Mutations in a minibinder designed against a Collinsella tanakaei YhcH/YjgK/YiaL family protein

The starting design is a 65-residue helical minibinder with the sequence LAELIKRELREKLALFPSRVPGVPAGRKSLRDADRAGSPEARARHIQDAIANLISAIRYVLRELQ

Its target, a YhcH/YjgK/YiaL family protein from Collinsella tanakaei, is modelled as MIYGALEDLPRYRGFCRSLDVLIDWLAENDPASLDVGSHAILGDKVFANVMAPTTRPEEGAHYETHRRYHDLQIDVEGRESFKVSQGETTLVEPFNEADDFELVDAVNGIAGDLDKGRFAIFVANEPHMPTLEFPGDGAAPVKKICFKLIADEFFDE

Here is the predicted structure of the unmutated complex.
Amino acid sequence: MIYGALEDLPRYRGFCRSLDVLIDWLAENDPASLDVGSHAILGDKVFANVMAPTTRPEEGAHYETHRRYHDLQIDVEGRESFKVSQGETTLVEPFNEADDFELVDAVNGIAGDLDKGRFAIFVANEPHMPTLEFPGDGAAPVKKICFKLIADEFFDE
Amino acid sequence: LAELIKRELREKLALFPSRVPGVPAGRKSLRDADRAGSPEARARHIQDAIANLISAIRYVLRELQ
């Protein structure tokens, strides 16, 4: 994962072609102005999923992974906690090729948080558990964006 | 009622290729609605699913032009 201040995102130019596309788009567009829904930036290679979910407890939650896309996640309103694992995983639901989605449990992880002005990139194949309750907040509404960034090995398909 | 709405949204999303922006996100929102801890959280997830279906329709319409 990569975690930092959104204003510093351009220092990661060169990580992958999709991120460079997003960095250029962010220079001309305010993501906070996007309505809930999906917004194409470069066809199906780079797009924004804008969501207005309610945060959930960690108890009973599972990690998710993606094989084709990296996730760059930001919160434009509210705050959340997330977990990311680098440890061994146990399958909960098999890979869904149509949704680029797998559900797993993992034994190790680090925790972080997101609020306005920060980003997290969860790379392809990296188990992540976003949209968790921030300590002390309980279940709370957020407005967040998951930018989907196609991984370089799939960019020219 | 909520179960009927979720079923209808799943059926409509299934009309589109999975790579259309909005389709996987809409299906994710419906899975989140199934696991929601309150009626308010479920409603927000269903609203997100509706927005993603509309986004998928708009994307396809632009591709036809």

The binder's third helix lies along target strands and loops, with Asp48 against target Val36 and Ala52, and Asn52 and Ser55 hydrogen bonding to target Ser38. A binder loop places Pro21 on target Asp44 and Phe47, while Arg27 and Arg31 of the second helix form salt bridges with target Asp99. All structures and outcomes are computed, and none is confirmed by experiment. Each round mutates the best binder so far, called the template.

Round 1, Pro21Leu/Arg35Lys/Asp48Lys, gives a large predicted loss. No reliable complex emerges, so the new contacts are unknown. Lysine may disrupt the hydrogen bond from position 48 to the target Ala52 backbone, while leucine removes the rigid ring resting on target Phe47.

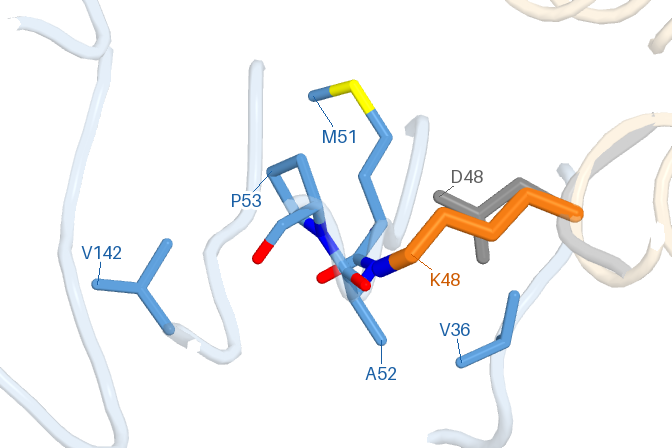
Asp48Lys overlaid on the template pose near target Val36 and Ala52, with the old side chain gray, the new one orange and target residues blue. In every panel, a dashed line is a polar contact in that particular model; the text counts only contacts that most of the models share.

In round 2, Arg19Trp/Gly22His/Ala41Tyr, predicted affinity falls sharply and the placement is uncertain. Gly22 bonds through its backbone to target Ser38, and Ala41 touches target Thr54. Rings may crowd these close approaches, outweighing any relief from removing Arg19's charge near target Arg68.

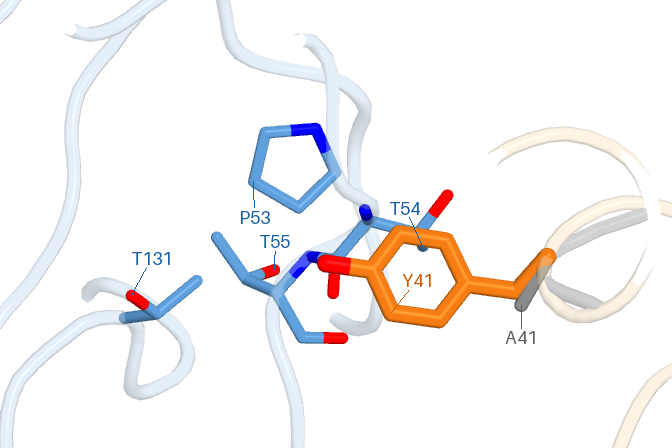
Ala41Tyr overlaid on the template pose beside target Pro53 and Thr54.

Round 3, Arg27Lys/Ser55Arg, is expected to reduce affinity greatly. The model finds no convincing pose. Lysine keeps the charge facing target Asp99 but loses arginine's forked hydrogen-bonding group, and arginine may be too long for serine's place against target Ser38.

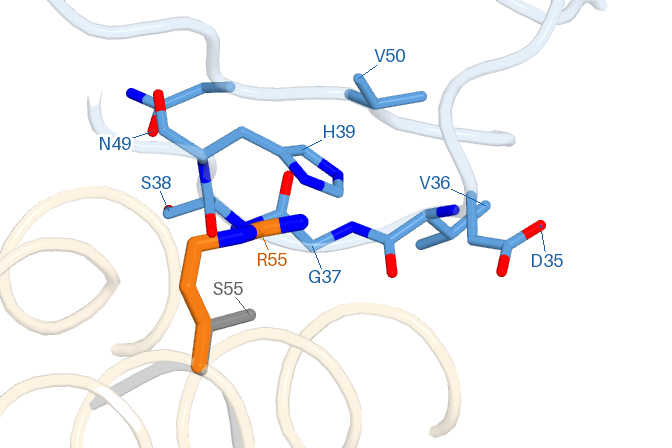
Ser55Arg overlaid on the template pose near target Gly37 and Ser38.

With Ser18Asn/Arg27Glu/Ala41Trp in round 4, predicted affinity is much lower. Glutamate presumably repels target Asp99, and larger residues replace those touching target Ala98 and Thr54. Without a dependable structure, these causes remain conjecture.

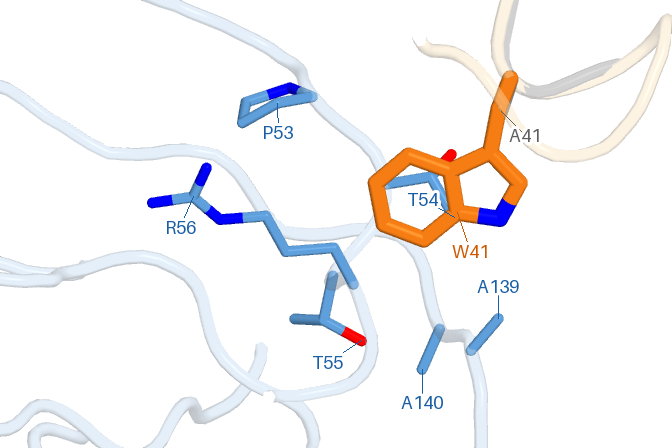
Ala41Trp overlaid on the template pose near target Pro53 and Thr54.

Round 5, Arg27Lys/Ala41Gln, is predicted to be very harmful, leaving no trustworthy pose. A weaker pairing with target Asp99 or crowding at target Thr54 could be responsible. Neither mutation is tested alone.

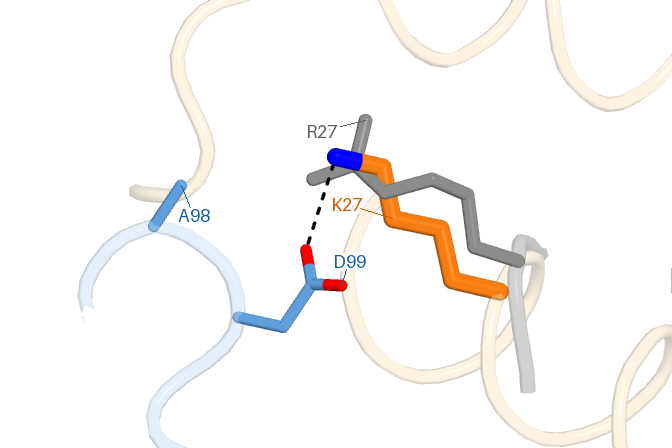
Arg27Lys with target Ala98 and Asp99.

In round 6, Ser18Arg/Ala51Met, predicted affinity decreases steeply. The small original residues sit against target Ala98 and Val36, respectively. Long replacements may hold the surfaces apart, although the complex is too uncertain to show this.

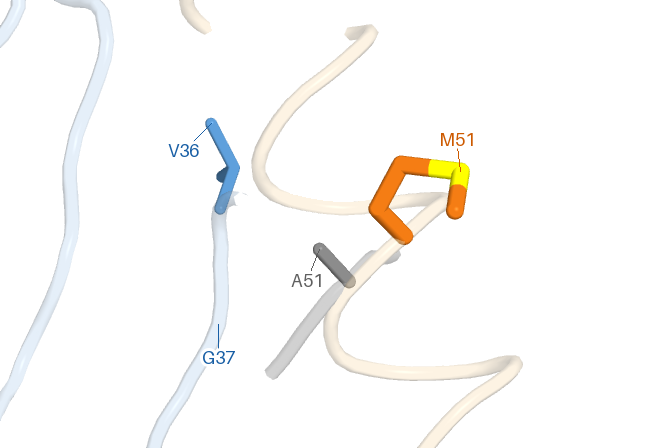
Ala51Met overlaid on the template pose beside target Val36 and Gly37.

Round 7, Pro24Val/Ala25Gln, gives a large predicted gain and becomes the template. Pro24 only grazes target Ala98 and Asp99, whereas valine rests against Asp99. Gln25 keeps alanine's contact with target Asn49 and reaches target Met51. Fuller packing at the second helix plausibly helps, even though Asp48 loses its hydrogen bond to the target backbone and His45 leaves target Pro53.

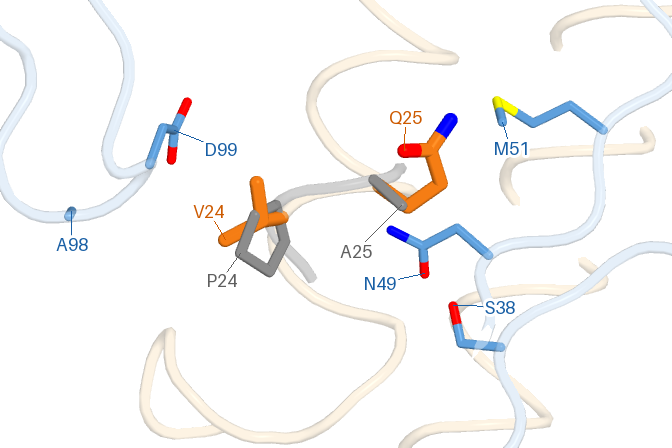
Ala25Gln and Pro24Val with target Asn49, Met51 and Asp99.

Round 8, Gly22Ser/Val24Asn/Arg31Glu/Arg44Ile, is expected to reduce affinity severely, and no credible pose results. Glutamate puts a like charge near target Asp99, asparagine replaces the valine resting there, and serine may distort the loop beside target Ser38. Arg44 makes only slight contact in this template.

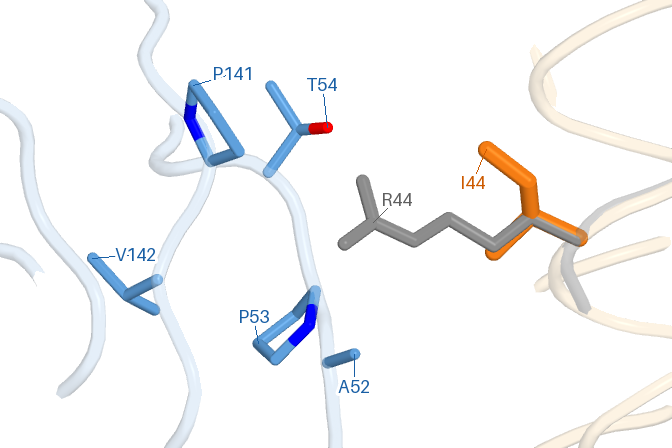
Arg44Ile overlaid on the template pose near target Ala52 and Thr54.

For round 9, Arg19Phe/Arg27Thr/Arg31Lys/Asn52Gln, predicted affinity is far lower. Threonine cannot form a salt bridge with target Asp99, phenylalanine replaces the arginine touching target Asp44, and glutamine may overshoot target Ser38. The unresolved pose cannot distinguish these possibilities.

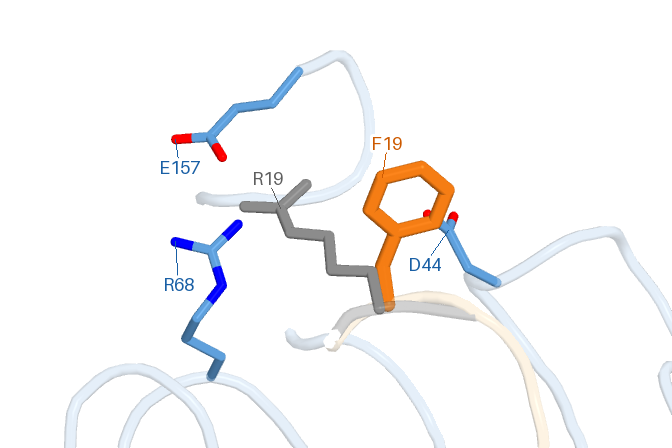
Arg19Phe overlaid on the template pose near target Asp44 and Arg68.

Round 10, Pro21Ile/Arg31Asn/Arg44Lys/Ser55Thr, brings a large predicted loss. The binder adopts a different pose, with Ile21 on target Gly37, Asn31 on target Leu103 and Lys44 paired with target Glu133. Thr55 has no stable partner. These contacts apparently fail to replace the original ones at target Phe47, Asp99 and Ser38.

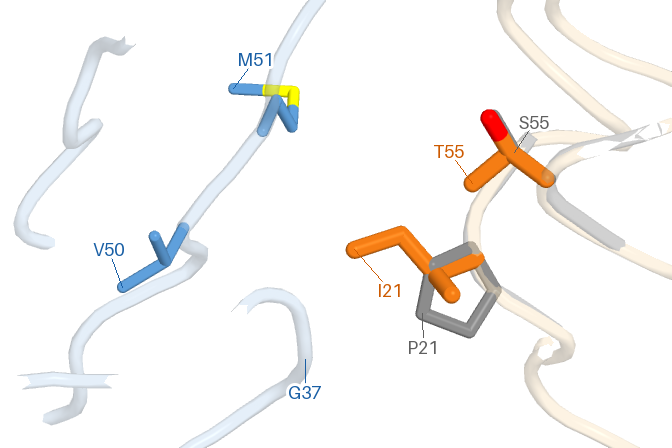
Pro21Ile and Ser55Thr near target Gly37, Val50 and Met51, with the old binder overlaid on the new pose.

In round 11, Gln25Val/Arg27Asn/Asp48Phe/Ala51Leu, predicted affinity drops heavily and docking is unreliable. Asparagine removes a charge facing target Asp99, and valine shortens the side chain reaching target Met51. Phenylalanine and leucine may both crowd target Val36.

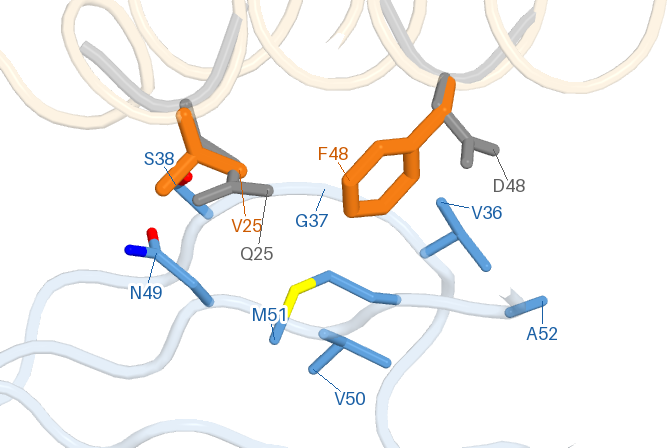
Asp48Phe and Gln25Val overlaid on the template pose near target Val36, Asn49 and Met51.

Round 12, Leu15Arg/Val20Ile/Gln47Arg/Asn52Phe, is expected to enhance affinity and supplies the new template. Phe52 gives up asparagine's hydrogen bonds to target Ser38 but spreads across target Gly37, Ser38, Asn49 and Met51. A flat ring plausibly suits this strand surface, where glycine leaves room and methionine offers a nonpolar partner. Arg44 also gains contact with target Pro141. The other mutated residues have no lasting target contact, though indirect contributions remain possible.

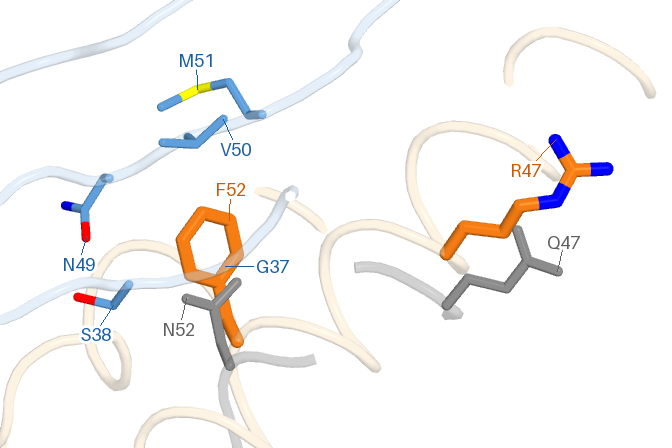
Asn52Phe and Gln47Arg, shown with target Gly37, Ser38, Asn49 and Met51.

With Val24Thr/Arg31Gln in round 13, predicted affinity decreases. Threonine stays against target Asp99 and adds a hydrogen bond, but Gln31 loses arginine's contacts with target Asp99 and Phe101 and finds no replacement. Ser18 also shifts its hydrogen bond from the target Ala98 backbone to Asp99. The new polar contacts seem not to compensate.

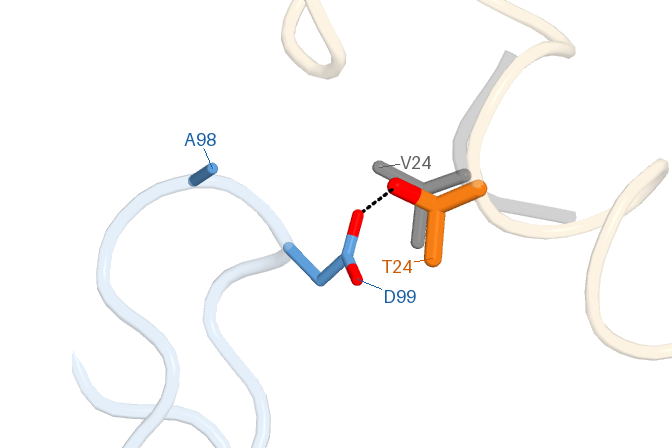
Val24Thr beside target Ala98 and Asp99.

Round 14, Arg31Tyr/Ala51Pro, is predicted to be harmless but no improvement, so the template stands. Tyrosine trades the bridge to target Asp99 for a hydrogen bond to target Glu93 and contact with target Leu103, while Arg35 also pairs with Glu93. Compact Pro51 still touches target Val36. The Arg31 bridge thus appears replaceable when other contacts form.

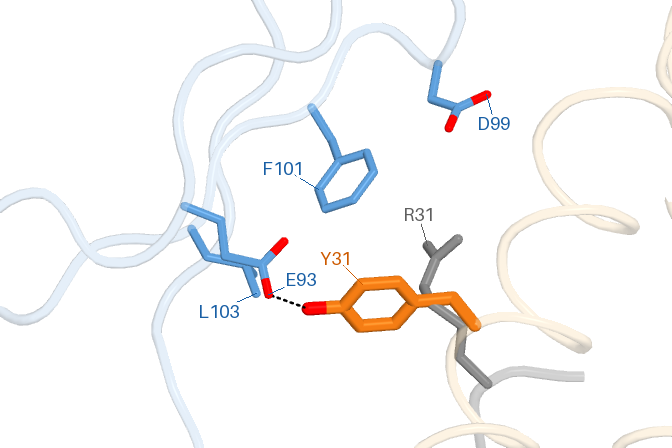
Arg31Tyr among target Glu93, Asp99, Phe101 and Leu103.

In round 15, Leu1Met/Gln25Ala/Ala51Gly, predicted affinity is higher, and the variant becomes the template. Met1 has no consistent target contact, and Ala25 retains target Asn49 while releasing Met51. Gly51 only brushes target Val36 and Gly37, but Ser55 now touches Gly37, perhaps because the helix settles closer. The contacts explain the gain only partly, but Gln25 appears dispensable here.

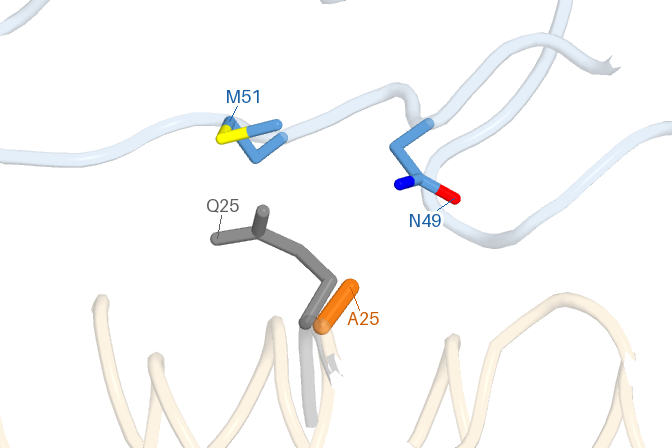
Gln25Ala beside target Asn49 and Met51.

Round 16, Pro21Thr/Val24His/Arg44Met/Phe52Trp, gives a large predicted loss with no well-defined complex. Tryptophan may outgrow the surface covered by Phe52, and methionine cannot reproduce arginine's side-chain hydrogen bonding toward target Ala52. The residues resting on target Phe47 and Asp99 change too, so the cause is unresolved.

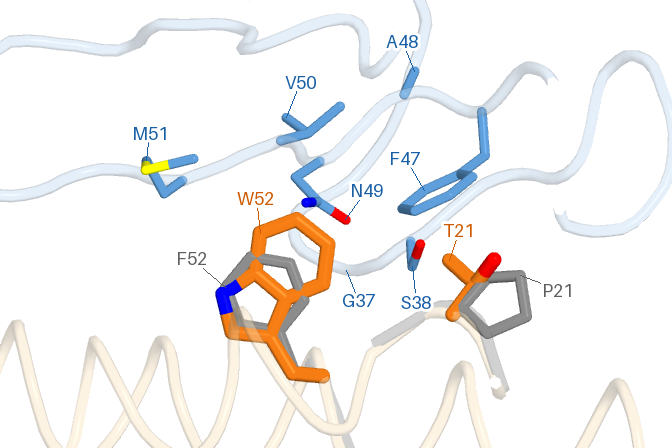
Phe52Trp and Pro21Thr overlaid on the template pose near target Gly37, Phe47 and Met51.

The best design is that of round 15, with a confidently modelled interface and far higher predicted affinity than the start. It carries Leu1Met/Leu15Arg/Val20Ile/Pro24Val/Gln47Arg/Ala51Gly/Asn52Phe, giving MAELIKRELREKLARFPSRIPGVVAGRKSLRDADRAGSPEARARHIRDAIGFLISAIRYVLRELQ

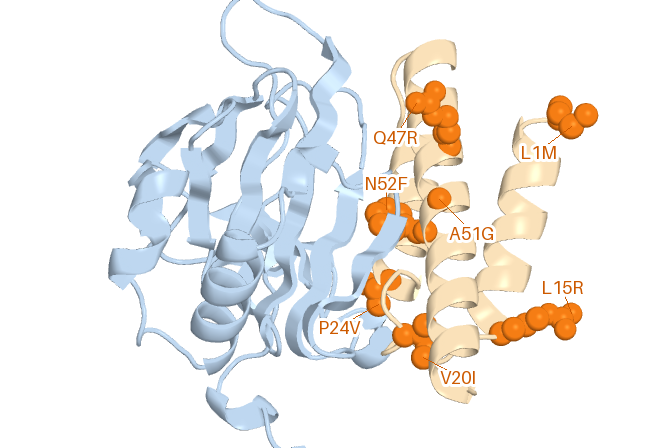
The final complex, with the target pale blue, the binder pale orange and side chains differing from the start as orange spheres.

The predictions favor a binder that covers target Gly37, Ser38, Asn49 and Met51 with phenylalanine at position 52, flanked by compact residues at 51 and 55. At target Asp99, they favor valine at 24 for packing and arginine at 27 for charge pairing, while position 31 is more adaptable. The binder's Pro21 rests on target Phe47, Gly22 bonds to target Ser38, and Arg44 and Asp48 bond to the target Ala52 backbone. Because mutations are always combined, these preferences are inferences. The predictions argue against acidic residues facing target Asp99, replacing Pro21 or Arg27, and long or bulky side chains at binder positions 22, 41, 48, 51 and 55.